Side chain chemistry at a nanobody interface with NusB

This site on NusB, a transcription antitermination protein from Piscirickettsiaceae, posed a mixed chemical problem. Its helices and loops set leucines and phenylalanines among glutamates, amides and exposed backbone, so a binder had to cover greasy surface while compensating polar groups for the water they lost. All structures and binding outcomes here were computed, not measured.

The target sequence was: MNLSDFKPGEGTEVPEEEKSVSVRTQTRRVALQALYQWQVNHSETVDIIKQFSEEGRLVDTDVALFQEIVNEVANHAADLDELYAPFLDRAVARIDPVEKNIMRMGVFELQNKLEIPYRVVINESVELAKRFGAEDSHKYINGILDKAAEGLRSLEKTQTD

The starting nanobody was: EVQLVESGGGLVQPGGSLRLSCAASDYTFSLATLGWYRQAPGKGREFVAAITSFGRTYYADSVKGRFTISRDNSKNTVYLQMNSLRAEDTAVYYCAASSVRAGGDPYWGQGTQVTVSS

In silico complex, binder last:
Amino acid sequence: MNLSDFKPGEGTEVPEEEKSVSVRTQTRRVALQALYQWQVNHSETVDIIKQFSEEGRLVDTDVALFQEIVNEVANHAADLDELYAPFLDRAVARIDPVEKNIMRMGVFELQNKLEIPYRVVINESVELAKRFGAEDSHKYINGILDKAAEGLRSLEKTQTD
Amino acid sequence: EVQLVESGGGLVQPGGSLRLSCAASDYTFSLATLGWYRQAPGKGREFVAAITSFGRTYYADSVKGRFTISRDNSKNTVYLQMNSLRAEDTAVYYCAASSVRAGGDPYWGQGTQVTVSS
Repeated sequence: MNLSDFKPGEGTEVPEEEKSVSVRTQTRRVALQALYQWQVNHSETVDIIKQFSEEGRLVDTDVALFQEIVNEVANHAADLDELYAPFLDRAVARIDPVEKNIMRMGVFELQNKLEIPYRVVINESVELAKRFGAEDSHKYINGILDKAAEGLRSLEKTQTD
Repeated sequence: EVQLVESGGGLVQPGGSLRLSCAASDYTFSLATLGWYRQAPGKGREFVAAITSFGRTYYADSVKGRFTISRDNSKNTVYLQMNSLRAEDTAVYYCAASSVRAGGDPYWGQGTQVTVSS
């Protein structure tokens, strides 16, 4: 059932809580915003993290995870770009910063958060793209990360079968 | 192209220690997740430990606190320090590396025997 099936005004609309998100999903959303700011403003991650904390933007997030994502992705951006770049149809430099940082976050988690199922990583990355990315970018990102996961999580395949 | 060669297995008494090494032949080693698996006679291959490219470590519950995985990218080598060994640790130990290529299967070493026997 989708949201378009809900009758207007019926049940005193509690529409938003069906959109409630896990702490990890909210953490990823805020981390993407921080990484976008880092990339386009050339700011230091320590300053961005402090700003987001002071602005109250880390409420309802896993702060340790937020800091890890922002710092590790920013500090290893070029290495992370190497993990998805082979599957692109264009040069990394031609990818918009939003989609670029979504893919960086995705391959970071695929490579380094083995406790998270790879399909969860991909689905959360697609949701980031739907929320923040260009029209249809989520399909592109889904395809890229699905290919990256085949290799990065190849050892999981021997465990799950 | 990628070859993984394990060494350091052997016969050891319960409570003893061994250090396994696995050398890799390819530069992609630094980007790969590396792991140790083991297979006892008549059983399936089971996970022992993994280390990611950024150094995060993961252990099977049965080896936590006794085994330590580490990597040295300058030597293209992953290690498994095994302490407080028990009879149930007897197995062939395999080094493994994730593929960073689409459709890639993981890479496996040939295995090294570890026997814990009094």

Numbering ran sequentially along each chain, not by an antibody scheme. In the binder's CDR1 loop, L31 rested against target L83, and T33 hydrogen-bonded to the backbone of target Q111. In CDR2, F54 lay against target E72, H76, F108 and N112, while R56 and Y58 met the target stretch from N112 to E115. CDR3 covered the area around target F87 and L155. Each mutant was built on and compared with the baseline, the best design so far.

Introducing R56->M/Y58->H gave a steep decline in predicted binding. Binder R56 had formed salt bridges with target E68 and E115, and binder Y58 had hydrogen-bonded to target E115 and nearby backbone. Methionine lacks the charge and histidine the reach, so either could have mattered, but the mutant could not be placed reliably on the target.

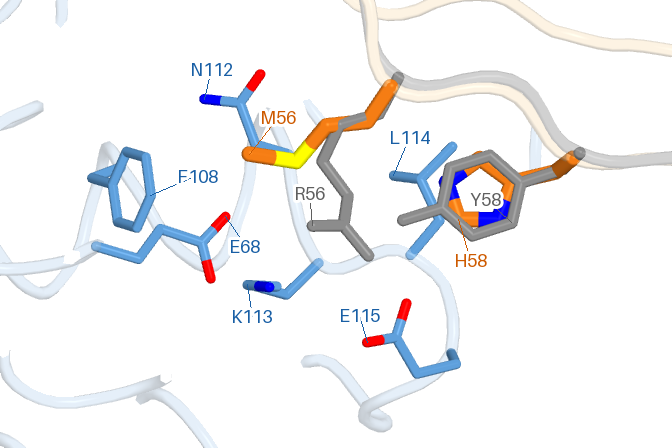
R56->M/Y58->H near target E68, N112, L114 and E115, with old side chains gray, new ones orange and target residues blue. Only one of the repeated predictions is pictured each time, with dashes for its possible hydrogen bonds; some don't hold up in repeat predictions, and the text doesn't count them.

Under F54->R/Y58->I/P106->L, modelled binding was far worse. The swaps put a charge where a ring had packed, removed the tyrosine hydroxyl, and replaced a rigid proline beside target S154 and L155. No dependable complex emerged to apportion the blame.

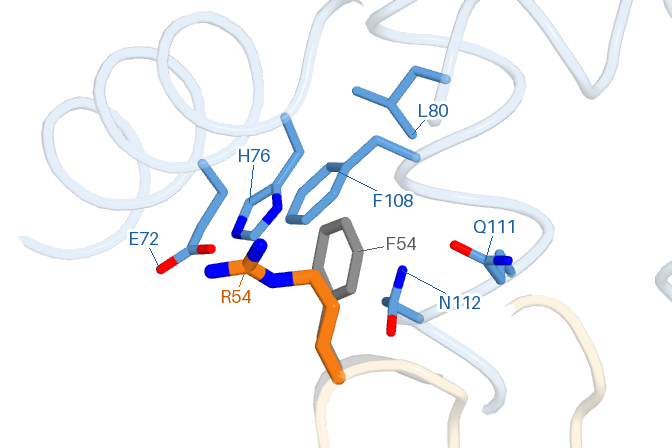
F54->R laid onto the earlier design's pose, near target E72, H76 and F108.

The thing to know about R56->D was that it greatly weakened the predicted interaction. The salt bridges to target E68 and E115 vanished, and the aspartate sat close to E68. Attraction had probably turned into repulsion.

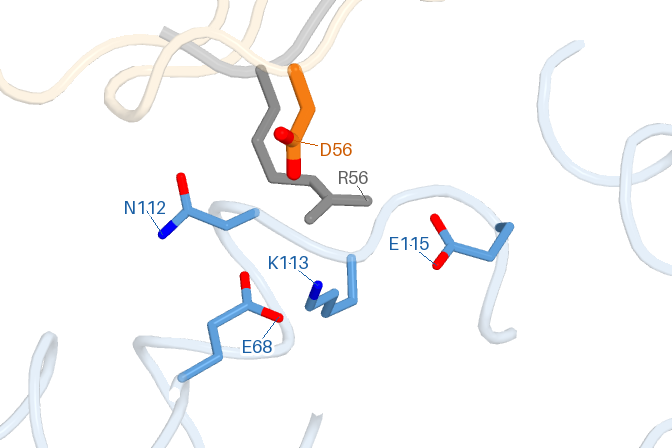
R56->D beside target E68, K113 and E115.

Introducing F54->L/S98->A improved predicted binding, and this mutant became the baseline. Binder L54 kept the ring's partners, and A98 still lay against target L155. Elsewhere, binder V100 gained packing with target L83 and F87, and binder Y37 with target L155, while binder S99 lost its hydrogen bond to target S154 and binder A102 left target F87. Better nonpolar packing was a plausible cause, though neither swap was tested alone.

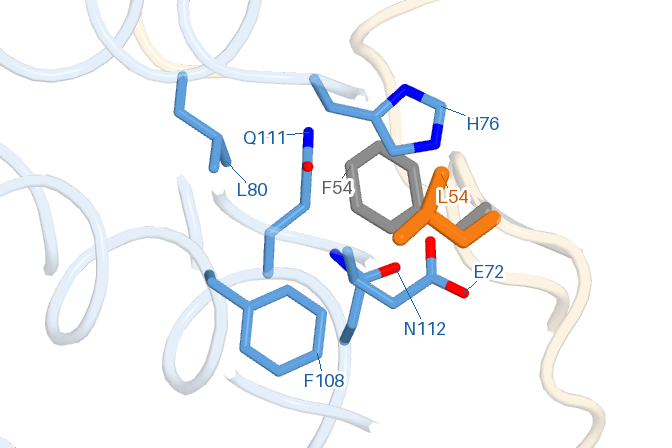
F54->L among target E72, H76, F108 and N112.

Under Y58->R/A98->M/V100->T, computed binding was much poorer, and the binder's placement was uncertain. Binder V100 had nestled among target L83, F87 and L152, an unpromising home for threonine's hydroxyl. Losing the tyrosine or crowding target L155 with methionine could also have hurt.

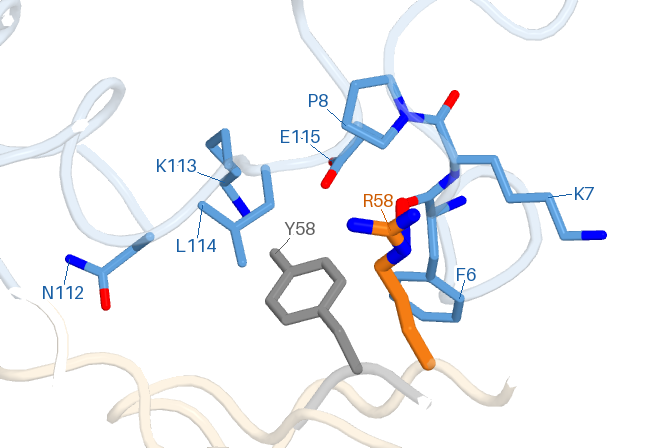
Y58->R near target N112, L114 and E115.

The swap S99->T strengthened the predicted interaction and joined the baseline. Both residues only grazed target G151 and L152, so the contacts did not explain the gain.

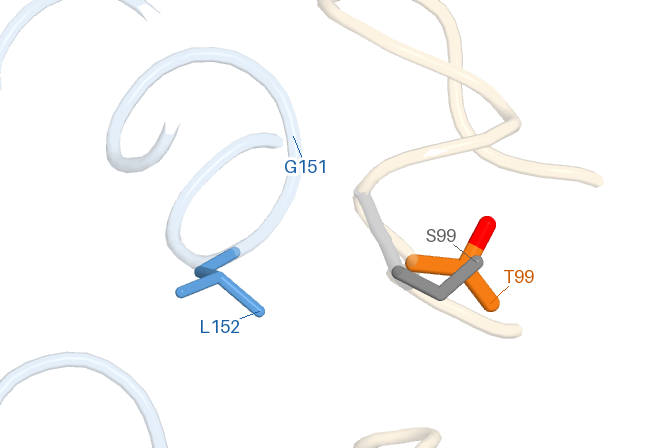
S99->T beside target G151 and L152.

Introducing T52->S/Y58->F brought a large drop in expected binding. Binder S52 kept the hydrogen bond to target N112 but lost contact with target L114. Binder F58 still leaned on that leucine, but could no longer hydrogen-bond to its backbone or to target E115. Only a methyl and a hydroxyl had gone, suggesting that at least one of these small groups mattered greatly.

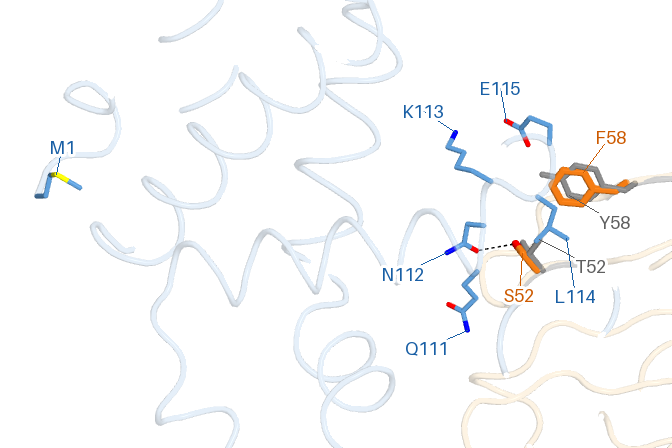
T52->S/Y58->F near target N112, L114 and E115.

Under T52->D/Y59->F/V100->Q, predicted binding was far worse, with no trustworthy bound structure. Aspartate brought charge to a position that had touched target L114, and glutamine brought an amide to one facing the greasy patch at target F87. Either might have been costly to bury, whereas binder Y59 had made no lasting target contact.

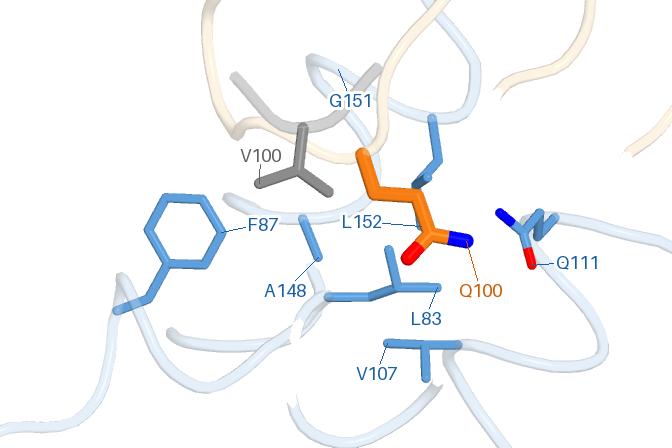
V100->Q laid onto the earlier design's pose, near target L83, F87 and L152.

The point about R56->Q/T99->H/P106->L was that it sharply weakened the modelled interaction. Binder Q56 lost the salt bridges and merely brushed target N112, and binder H99 scarcely met target G151. Binder L106 kept the proline's contacts and added target T158. Extra packing, here and elsewhere, apparently could not offset the costs, of which the lost charge was the clearest.

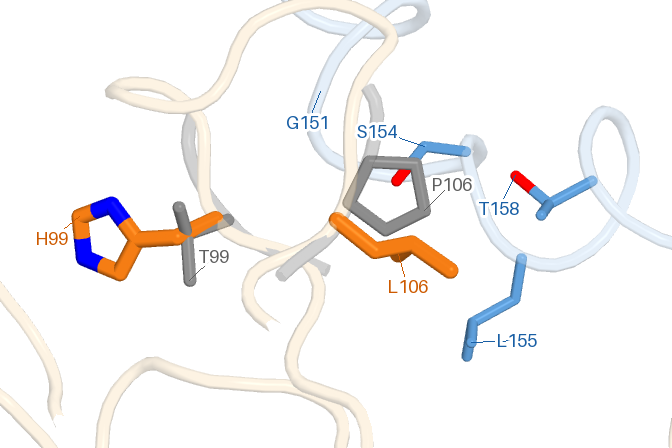
T99->H and P106->L near target G151, S154, L155 and T158.

Introducing V100->S/G103->L produced a severe decline in predicted binding. Binder S100 kept the valine's neighbours and even hydrogen-bonded to the backbone of target L83, while binder L103 found no stable partner. A hydrogen bond may have been a poor trade for nonpolar surface, or the loop may have needed glycine's flexibility.

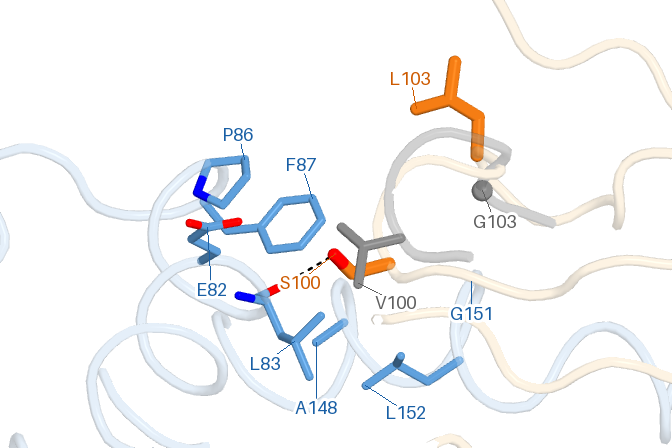
V100->S/G103->L near target L83, F87, G151 and L152.

Under L31->S/A96->F/G104->Y, computed binding was much worse. Binder S31 kept its backbone hydrogen bond to target Q111 but gave up packing against target D79, E82 and L83. Binder F96 still met target L155, although binder A98 no longer did, and binder Y104 lost the glycine's backbone bond to target K157. Any of these losses could have contributed.

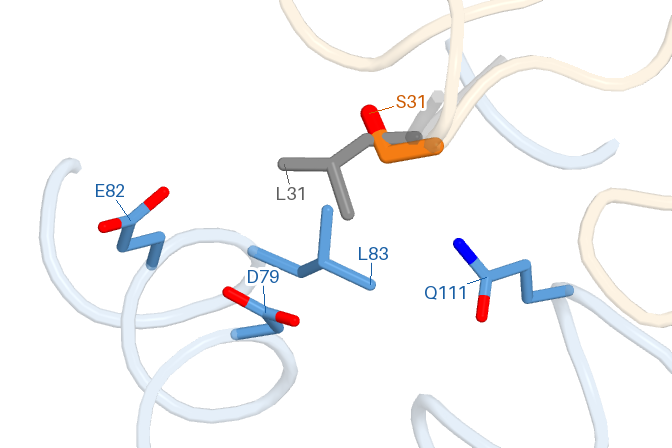
L31->S beside target D79, E82, L83 and Q111.

The thing to know about S53->A/D105->E was that it left the predicted interaction about the same, so the baseline stood. Binder A53 still rested on target Q111 without the serine's hydrogen bonds to Q111 and N112, and binder E105 just skimmed target S154. The hydroxyl seemed dispensable, perhaps because its bonds only repaid the cost of leaving water.

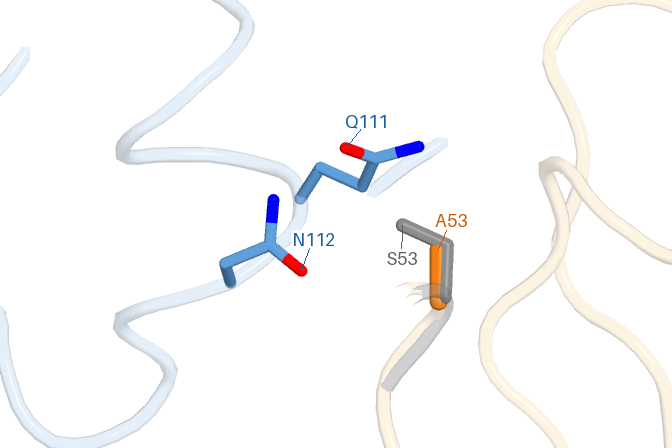
S53->A beside target Q111 and N112.

Introducing A32->L/P106->R cut predicted binding heavily and left the docking unresolved. Binder A32 had lightly touched target Q111, and binder P106 had rested on target S154 and L155. The larger side chains may have disturbed the shape of either loop.

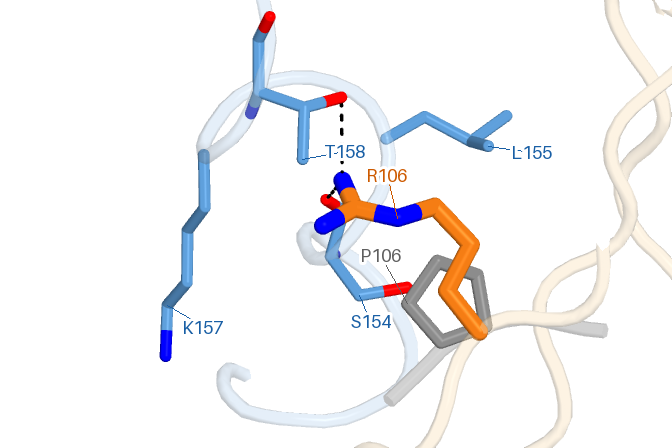
P106->R near target S154, L155, K157 and T158.

Under Y58->E/G103->Y/P106->K, modelled binding was again far worse, without a credible complex. A glutamate at binder position 58 would have faced the like charge of target E115. CDR3 also lost a glycine and a proline, both residues that often set a loop's shape.

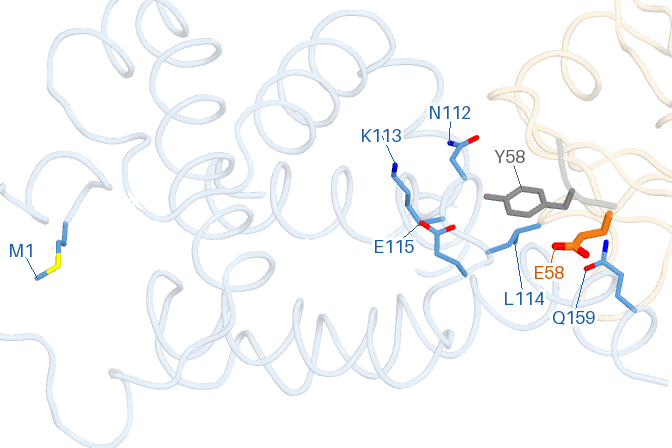
Y58->E near target K113, L114 and E115.

The combination R56->H/Y59->V/A96->G weakened the predicted interaction. Binder H56 hydrogen-bonded to the backbone of target N112 and stayed against target K113, but formed no salt bridge. Binder G96 hardly reached target L155, V59 stayed off the interface, and binder L31 and T52 lost contacts too. The decline was milder than in the other mutants that replaced R56, possibly because histidine preserved some of its role.

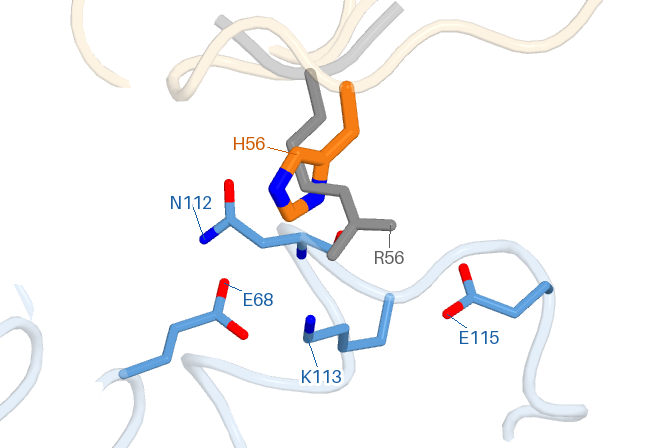
R56->H near target E68, N112, K113 and E115.

Introducing A50->S/G103->F led to a large fall in expected binding. Binder position 50 stayed in glancing contact with target L114, while binder F103 lost the glycine's light contacts with target E150, G151 and S154. New framework contacts with target Q159 did not compensate. Every mutant replacing G103 had fared badly, hinting that glycine suited the loop, though other swaps always came along.

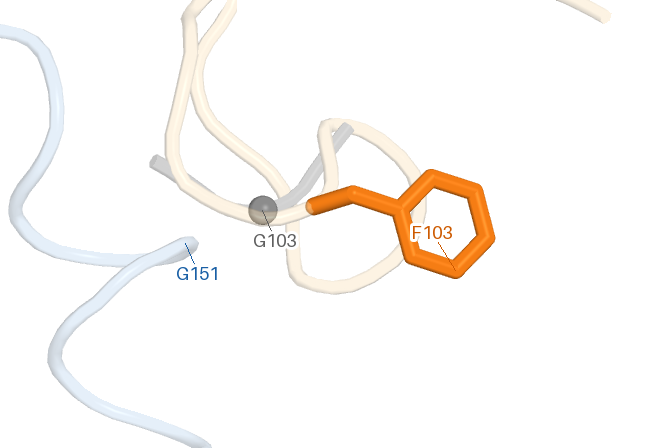
G103->F with target G151.

Under L31->P/A32->P, predicted binding was far poorer. Binder P32 settled against target Q111 and L152, but P31 lost both the leucine's packing and its backbone bond to target Q111. Binder T33, S53 and L54 also lost contacts, suggesting that adjacent prolines distorted CDR1 and unsettled CDR2.

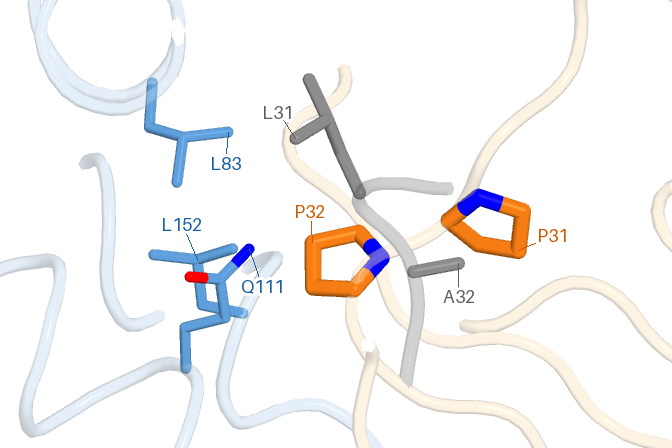
L31->P/A32->P near target L83, Q111 and L152, with the old binder laid onto the new pose.

The thing to know about T33->V/S53->A/D105->E was that it strengthened the predicted interaction, and all three swaps were kept. Binder V33 exchanged the threonine's hydrogen bond to the backbone of target Q111 for packing against target Q111 and L114. Binder A53 touched target Q111 and bonded through its backbone to target N112, while binder E105 grazed target S154. Since S53->A/D105->E had been neutral on the same baseline, the gain pointed to valine, whose methyl in place of a hydroxyl probably suited the neighbouring target leucine.

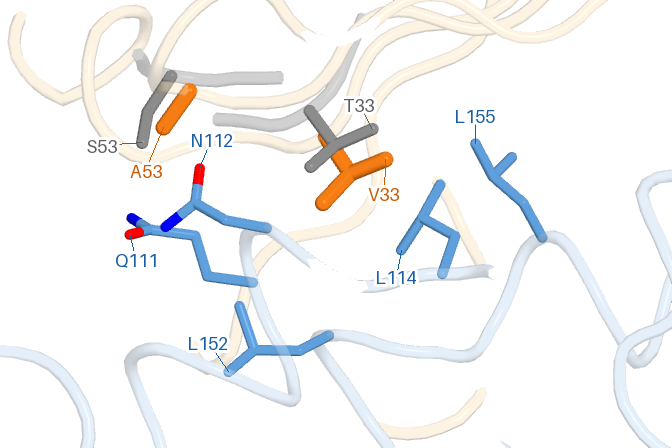
T33->V and S53->A near target Q111, N112 and L114.

The best design overall carried T33->V/S53->A/F54->L/S98->A/S99->T/D105->E. Its interface was modelled with confidence, and its predicted binding was far better than that of the starting nanobody.

Its sequence was: EVQLVESGGGLVQPGGSLRLSCAASDYTFSLAVLGWYRQAPGKGREFVAAITALGRTYYADSVKGRFTISRDNSKNTVYLQMNSLRAEDTAVYYCAAATVRAGGEPYWGQGTQVTVSS

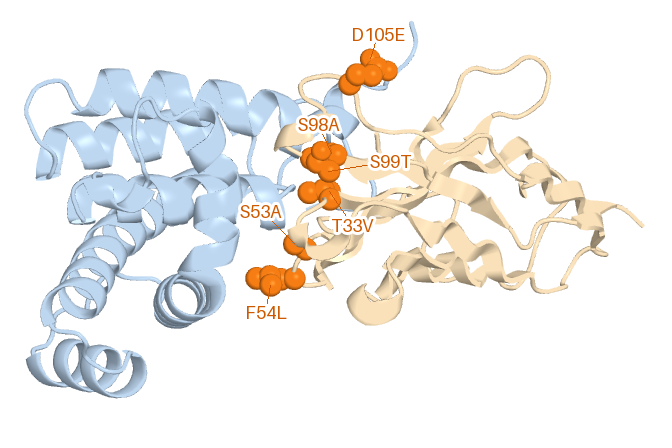
The whole final complex, with the target pale blue, the binder pale orange and side chains that differ from the start as orange spheres.

On the polar side of this site, the predictions favored arginine at binder position 56, facing target E68, and tyrosine at 58, bonding to target E115 and the L114 backbone, with binder T52 alongside at target N112. Elsewhere they favored modest aliphatic side chains on the binder: L31 against target L83, V33 against target Q111 and L114, L54 against target H76 and F108, A98 against target L155, and V100 among target L83, F87 and L152. Threonine was preferred to serine at binder position 99, for no visible reason.

The clearest thing to avoid was an acid at binder position 56. On the less direct evidence of combined swaps, the predictions also disfavored replacing binder Y58, making position 100 polar, putting prolines at 31 and 32, and exchanging G103 or P106 for larger residues. Overall, they favored keeping the arginine and tyrosine anchors and making small adjustments to the packing around them.